Side-chain substitutions in a minibinder against nucleoside 2-deoxyribosyltransferase

The binder covers a surface of bacterial nucleoside 2-deoxyribosyltransferase made of several loops and the edges of neighboring helices, where charged, aromatic and aliphatic side chains lie close together. All structures and binding outcomes described here are computed, not measured.

Target sequence: MAKIYVASSWRNNSQEDVVSFLRKQGHEVYDFKNPPHGKGGFAWSDIDPEWKEWNTEQYKEALIHPIAEYGFNSDFDGMKWADVCVMVLPCGRSANTEAGWMKGSGKTVIVYQPIMQEPELMYKIYDLVSDNLFEIDRMIKSIETHVQ

Starting binder, 93 residues: SYYTYEELEGLSVAELFAVFKDWFEYGQGSPEEDEEFERKLRRAFDRAVARGNVDGFDYTEEQIVNNGWLVQFAYALGLTAEELYERVRPYQQ

Computed backbone of the complex, before any changes:
């Protein structure tokens, strides 16, 4: 059993299936769509409906707003808690940032790419790129045995 | 909203795909904002197809079903990948 952070886009329609699969395999999963400590999701419009007009200083101020702090800490606590990141493609800049931080923190990072897309060279820093959830599960379980 | 309908209204299917990817990669918004964007995207797509405005969207059915971005685009449009191909095919040729 591993502690897994699933990184993706809110708009990826297969993320929920990946969470469900990993839980069925006996893993604990942080699901950013359904976090344990509150409601999921984050929108800049909850802070300021005019966010598209922001300059950099307004963005800096928004980052310390209580709504932003709450959303950030929810996901960041999940990232710190987990030993493994599974990044589900396609995704965006948030998921890539999260995966990069987790790899740089010494954690295992796996890229799940069920369908091919434009290749990304820098994913070479990660521990596995796979289109097969059973292969991913086998790697996670293998790492648990060795990291104790 | 991330885009207004006026910003989408005259775009080709290929340009709408680029807008979709930008929106998808951004990743931050409420469920209500996502639903609104999807409605605008579908409306603009229907209009683009009705006008035969598929410039640059020359993917085959096989290419659509085998590209993760195109599969997600079809889903946002309320279509299967196969249905997306069938909607644009008459105007690609």
């Amino acid at each position: 059993m591993a502690k897994i952070y699933v990184a993706s886009s809110w708009r990826n329609n297969s993320q929920e299936d990946v969470v469900s699969f990993l839980r069925k395999q006996g893993h604990e999963v942080y699901d950013f769509k359904n976090p344990p400590h509150g409601k999921g999701g984050f929108a800049w419009s909850d802070i300021d409906p005019e966010w598209k007009e922001w300059n950099t200083e307004q963005y800096k101020e928004a980052l310390i707003h209580p709504i932003a702090e709450y959303g950030f800490n929810s996901d960041f606590d999940g990232m710190k808690w987990a030993d493994v990141c599974v990044m589900v493609l396609p995704c965006g800049r948030s998921a890539n940032t999260e995966a990069g931080w987790m790899k740089g923190s010494g954690k295992t990072v796996i890229v799940y790419q069920p369908i091919m897309q434009e290749p990304e060279l820098m994913y070479k820093i990660y521990d596995l790129v796979s289109d097969n959830l059973f292969e991913i599960d086998r790697m996670i379980k293998s790492i648990e045995t060795h990291v104790q | 909203s991330y885009y207004t309908y006026e910003e989408l209204e005259g775009l080709s299917v290929a340009e709408l795909f680029a807008v979709f990817k930008d929106w998808f990669e951004y990743g931050q918004g409420s469920p209500e904002e996502d639903e609104e964007f999807e409605r605008k995207l579908r409306r603009a797509f229907d209009r683009a197809v009705a006008r035969g405005n598929v410039d640059g969207f020359d993917y085959t059915e096989e290419q659509i079903v085998n590209n993760g971005w195109l599969v997600q685009f079809a889903y946002a449009l309320g279509l299967t990948a196969e249905e997306l191909y069938e909607r644009v095919r008459p105007y690609q040729q």

Every substitution is in the binder. Each candidate is made from and compared with the parent, the best design up to that point.

Candidate 1. With Phe24→Leu in helix 1 and Asp34→Trp in helix 2, the design is predicted to bind about as tightly as the parent, which stays. Leucine keeps the backbone hydrogen bond to target Ser9 and most of the ring's packing, though not with Asn12. Trp34 lies against target Arg11 where aspartate formed a salt bridge, perhaps compensating for it.

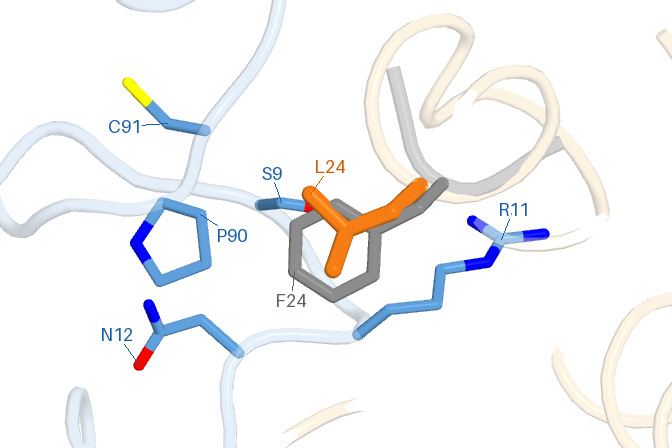
Phe24→Leu beside target Ser9, Arg11, Asn12, Pro90 and Cys91, with the old side chain gray, the new one orange and target residues blue. In every panel, a dashed line is a polar contact in that particular model; the text follows the consensus of the predictions, so the two can differ.

Candidate 2. Tyr2→His in the N-terminal loop and Gln72→Leu in helix 4 weaken predicted binding. The parent's Tyr2 rests on target Trp51, and its Gln72 hydrogen-bonds to target Asn13, which leucine's side chain cannot do. The candidate has no reliable placement, so the cause is uncertain.

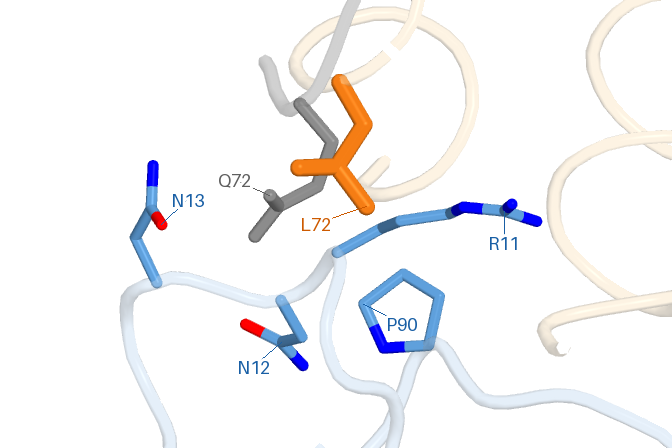
Gln72→Leu near target Arg11, Asn12, Asn13 and Pro90.

Candidate 3. Combining Glu25→Ile in helix 1 with Tyr75→Trp in helix 4 gives a design predicted to bind more weakly. The original residues lie against target Gly92 and Asn13, respectively. Greater hydrophobicity may suit these spots poorly, but the modelled complex is too uncertain to tell.

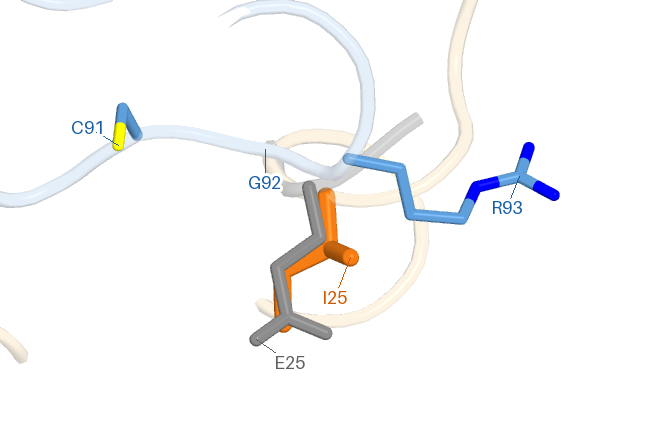
Glu25→Ile near target Cys91, Gly92 and Arg93.

Candidate 4. Carrying Glu25→Asp and Gln72→His, this design is predicted to bind far more tightly and becomes the parent. Glutamate only rested on target Gly92, whereas aspartate forms a salt bridge with Arg93 and a hydrogen bond to its backbone. The shorter side chain probably positions the charge better. His72 gives up the bonds to target Asn13, keeps Pro90 and adds packing on Asn12. Binder Tyr26 and Gln28 also gain backbone hydrogen bonds with target Arg11. Neither substitution alone can be credited.

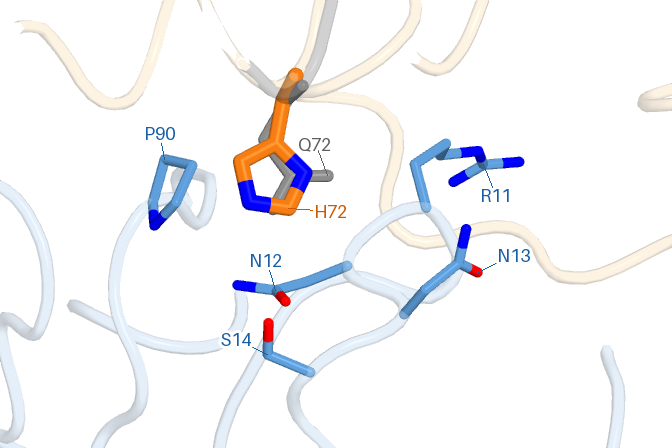
Gln72→His with target Arg11, Asn12, Asn13, Ser14 and Pro90.

Candidate 5. Gly68→Ala and Trp69→Phe, both in helix 4, tighten predicted binding, and both carry forward in the new parent. Alanine retains the backbone hydrogen bond with target Met116 and adds packing against Pro90 and Ile115. Its methyl group plausibly fills a small hydrophobic gap, and alanine also favors helices. Phe69 meets target Pro90 and Gln117 as tryptophan did.

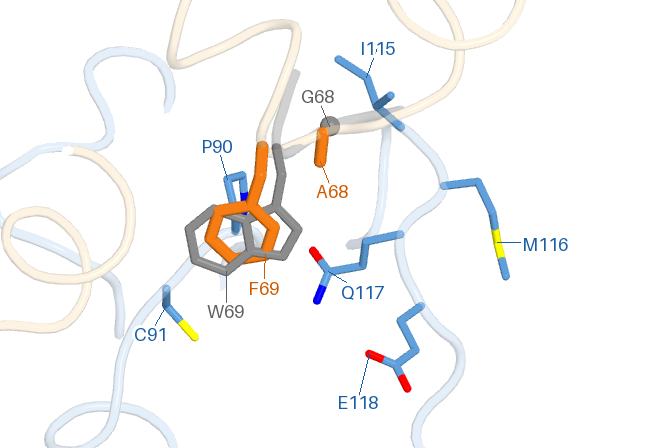
Gly68→Ala and Trp69→Phe beside target Pro90, Cys91 and Ile115 through Glu118.

Candidate 6. After Asp25→Leu and Tyr75→Phe, the binder is predicted to bind more weakly. Leucine can form neither of aspartate's side-chain bonds with target Arg93 and only grazes that region. Phe75 settles against target Asn13, where the parent's tyrosine has no stable contact, but this apparently fails to compensate.

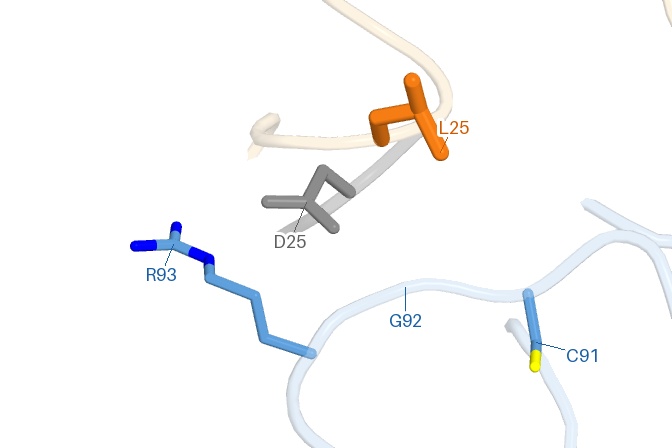
Asp25→Leu beside target Cys91, Gly92 and Arg93.

Candidate 7. Tyr2→Trp is paired with Asn66→Gln in helix 3, and the result is predicted to bind far more weakly. The binder shifts on the target. Position 2 loses its hydrogen bonds with target Arg11 and Lys52, and position 66 its faint contact with Ile115 and Met116. Binder Phe24, Tyr26 and Gln28 lose contacts too, so the disruption extends beyond the substituted sites.

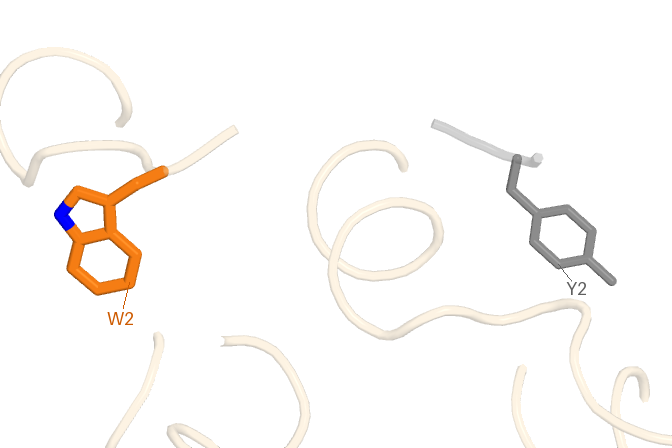
Tyr2→Trp, with the old binder overlaid on the new pose and no target residue near enough to draw.

Candidate 8. Asp25→Leu together with Gln28→Ser, in the loop after helix 1, lowers predicted affinity. The bonds to target Arg93 disappear again. Gln28 packed against target Phe42 and Trp44 and made a backbone hydrogen bond with Arg11, while serine touches Trp51 instead. It is probably too short to span the original aromatic pair.

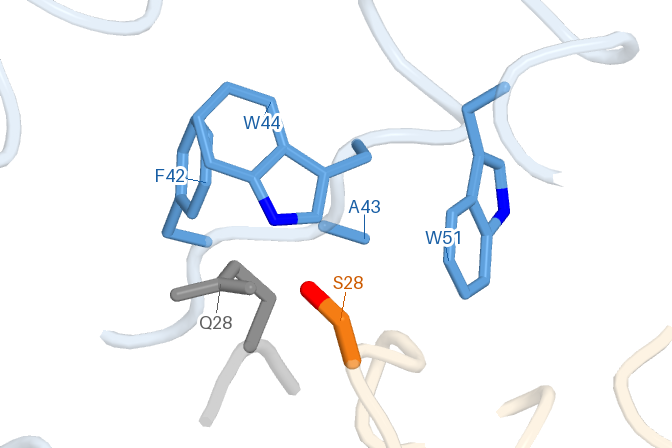
Gln28→Ser near target Phe42, Ala43, Trp44 and Trp51, with the old binder overlaid on the new pose.

Candidate 9. The design with Tyr2→Trp and the loop substitution Gly27→Asp is predicted to bind more weakly. This time Trp2 keeps the backbone bond with target Lys52 and packs on Trp51, but the Arg11 hydrogen bond is still lost. Asp27, like glycine, only skims the target around Trp10 and Ser94, so it adds a charge with no evident partner.

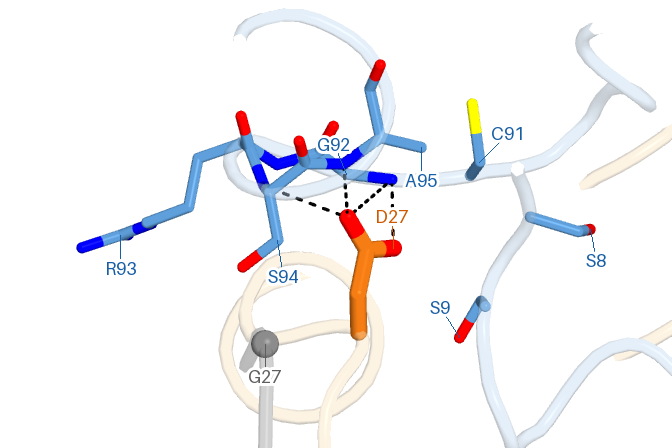
Gly27→Asp near target Ser8, Ser9 and Cys91 through Ala95.

Candidate 10. Trp23→Val and Phe24→Asp, neighbors in helix 1, yield a design predicted to bind far more weakly. In the parent, Trp23 lies against target Arg11, and Phe24 nestles among Ser9, Arg11, Asn12, Pro90 and Cys91. No trustworthy arrangement emerges for the candidate. Removing both rings and putting a charge in a packed site is a likely cause.

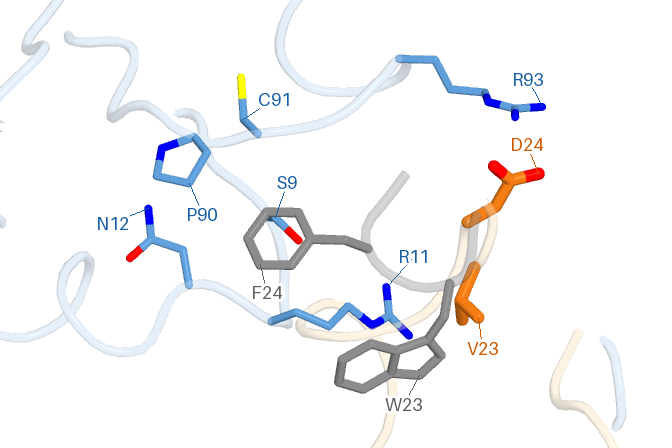
Trp23→Val and Phe24→Asp overlaid on the earlier pose, with target Ser9, Arg11, Asn12, Pro90, Cys91 and Arg93.

Candidate 11. When Asp25→Leu accompanies Asn66→Gln, predicted binding is weaker. Gln66 brushes target Ile115 and Met116 just as asparagine does. Leu25 again forfeits the bonds to target Arg93, making it the likelier cause.

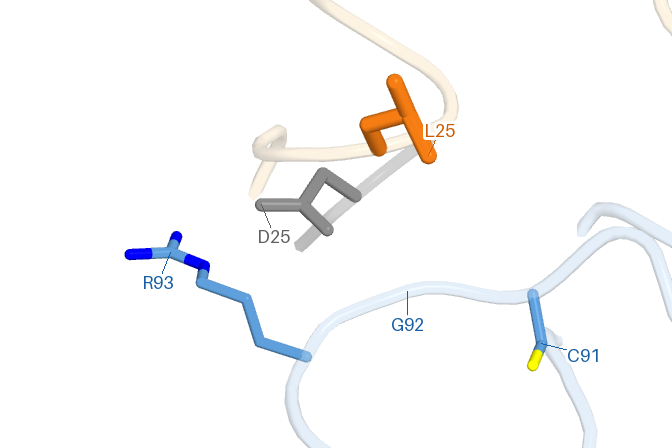
Asp25→Leu with target Cys91, Gly92 and Arg93.

Candidate 12. Two loop substitutions, Gly27→Ala and Ser30→Thr, leave the design predicted to bind far more weakly. Position 27 still has only glancing contact with target Trp10, Arg11 and Ser94, and Thr30 grazes Asp46 as well as Ala43. The contacts do not explain the drop. The loop may need a backbone shape that glycine allows.

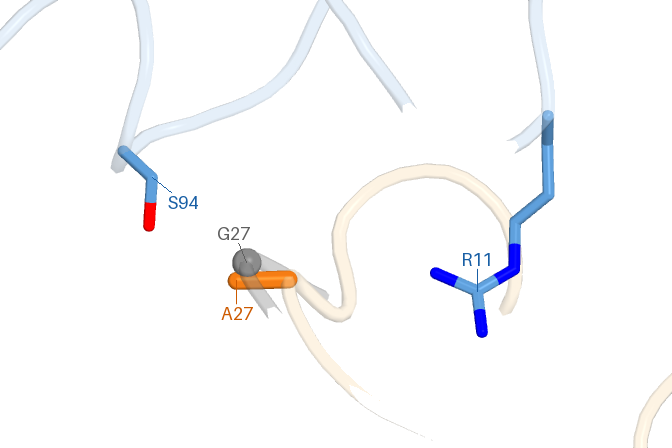
Gly27→Ala near target Arg11 and Ser94.

Candidate 13. With Asp25→Leu and the reversion His72→Gln, the design is predicted to bind more weakly. Glutamine recovers its hydrogen bonds with target Asn13 and keeps Pro90, but loses the packing on Asn12. The recovered bonds apparently do not make up for this and for Leu25's missing bonds to target Arg93.

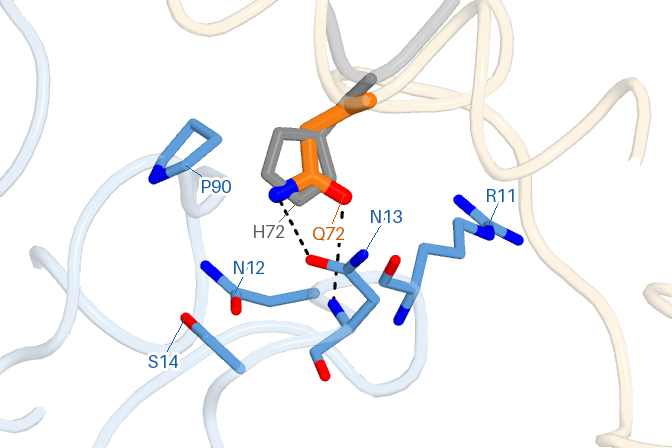
His72→Gln with target Arg11, Asn12, Asn13, Ser14 and Pro90.

Candidate 14. Asp25→Glu and Gln28→Met reduce predicted affinity. Glutamate keeps the negative charge yet returns to target Gly92 without bonding to Arg93, suggesting that length matters as well as charge. Met28 retains target Phe42 but loses Trp44 and the backbone bond with Arg11.

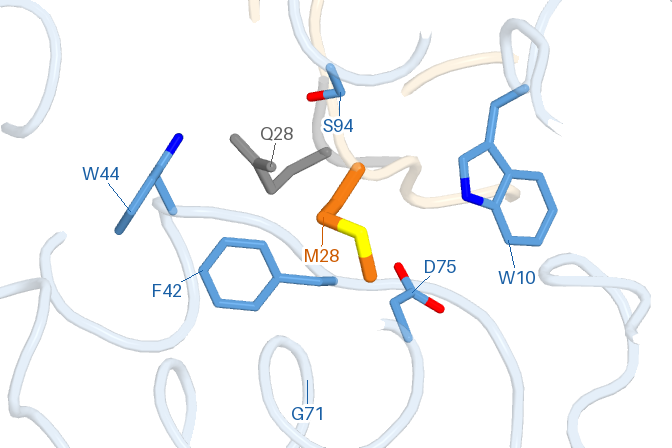
Gln28→Met near target Trp10, Phe42, Trp44, Gly71, Asp75 and Ser94.

Candidate 15. A design bearing Phe24→Ala and Asp25→Pro is predicted to bind far more weakly. It cannot be placed with confidence, so the reasons are inferred. Alanine removes the ring that meets target Pro90 and Cys91, while proline removes the charge facing Arg93 and may distort the end of helix 1.

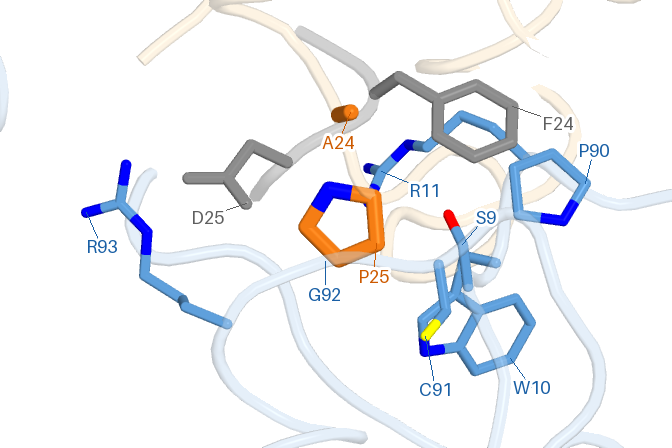
Phe24→Ala and Asp25→Pro overlaid on the earlier pose, with target Ser9 through Arg11 and Pro90 through Arg93.

Candidate 16. Tyr2→Glu, combined with Glu33→Gln in helix 2, makes predicted binding far weaker. Glu2 keeps the backbone bond with target Lys52 but does not engage Arg11, despite its complementary charge. Gln33 loses the hydrogen bond to target Ser45, perhaps because an amide is a weaker acceptor than a carboxylate. Binder Phe24 and Phe69 also lose some packing.

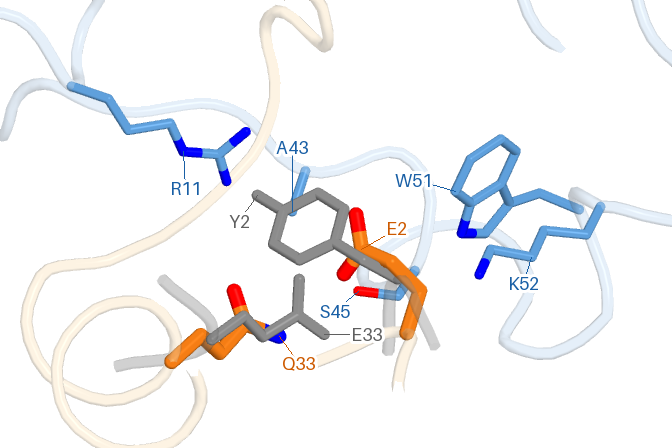
Tyr2→Glu and Glu33→Gln with target Arg11, Ala43, Ser45, Trp51 and Lys52.

Candidate 17. Given Tyr2→Phe and Ala68→Gly, the binder is predicted to bind more weakly. Phe2 lacks the hydroxyl and loses the hydrogen bond to target Arg11, resting on Trp51 instead. Gly68 keeps its backbone bond with target Met116 but no longer packs against Pro90 and Ile115. Either loss could account for the result.

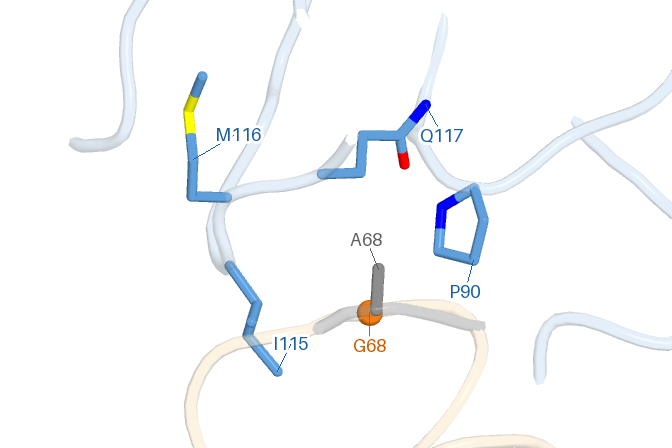
Ala68→Gly beside target Pro90, Ile115, Met116 and Gln117.

Candidate 18. The loop substitution Gly29→Ala, with Ala68→Leu, produces a design predicted to bind more weakly. The backbone bonds with target Phe42 and Met116 both survive. Ala29 adds packing on target Trp10, and Leu68 extends to Leu89, Pro114 and Gln117. These extra contacts may reflect crowding, or the loop may be strained without its glycine.

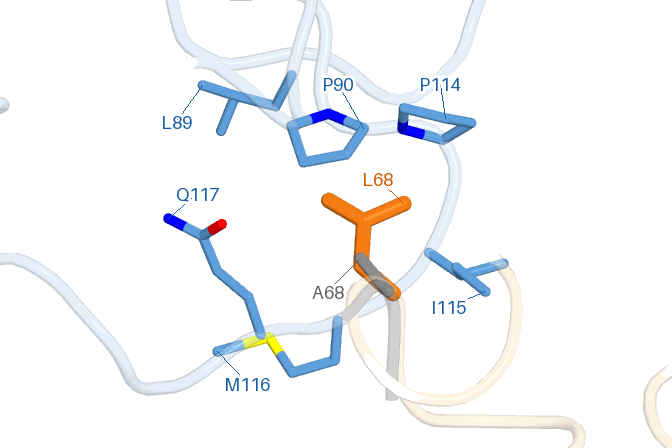
Ala68→Leu among target Leu89, Pro90 and Pro114 through Gln117.

The best design overall is candidate 5, which carries Glu25→Asp, Gly68→Ala, Trp69→Phe and Gln72→His. It is predicted to bind far more tightly than the starting binder, and its interface is modelled with confidence.

Final binder: SYYTYEELEGLSVAELFAVFKDWFDYGQGSPEEDEEFERKLRRAFDRAVARGNVDGFDYTEEQIVNNAFLVHFAYALGLTAEELYERVRPYQQ

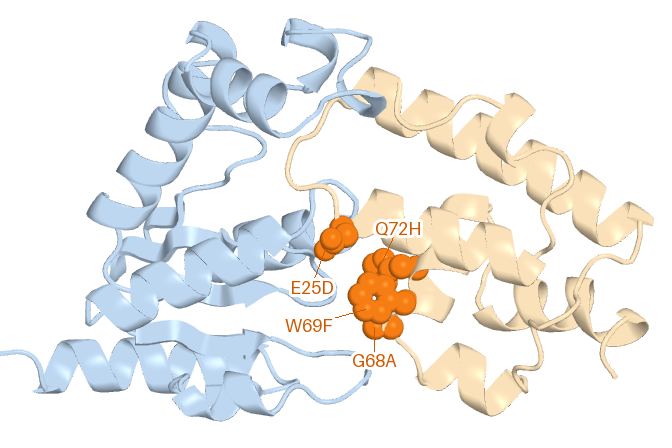
The final complex, with the target pale blue, the binder pale orange and side chains that differ from the start as orange spheres.

Because the substitutions come in pairs, preferences at single positions remain inferences. In helix 1, the predictions favor a short acid, Asp25, facing target Arg93, next to a large hydrophobic residue at binder position 24, where leucine appears tolerable in place of phenylalanine. Target Arg11 is a hub, packing against binder Trp23 and Phe24, hydrogen-bonding with Tyr2, Tyr26 and Gln28, and pairing with Asp34. The following loop and helix 2 fare best with glycine at 27 and 29, Gln28 against target Phe42 and Trp44, and Glu33 bonded to target Ser45.

In helix 4, the predictions favor a small hydrophobic side chain, Ala68, against target Pro90 and Ile115, with its backbone bonded to Met116. Binder Phe69 and His72 supply rings around Pro90, and Val71 covers Ile115. The changes to avoid, on these predictions, are replacing binder Asp25 even with glutamate, stripping the bulk from positions 23 and 24, replacing Tyr2, and adding side chains at the loop glycines.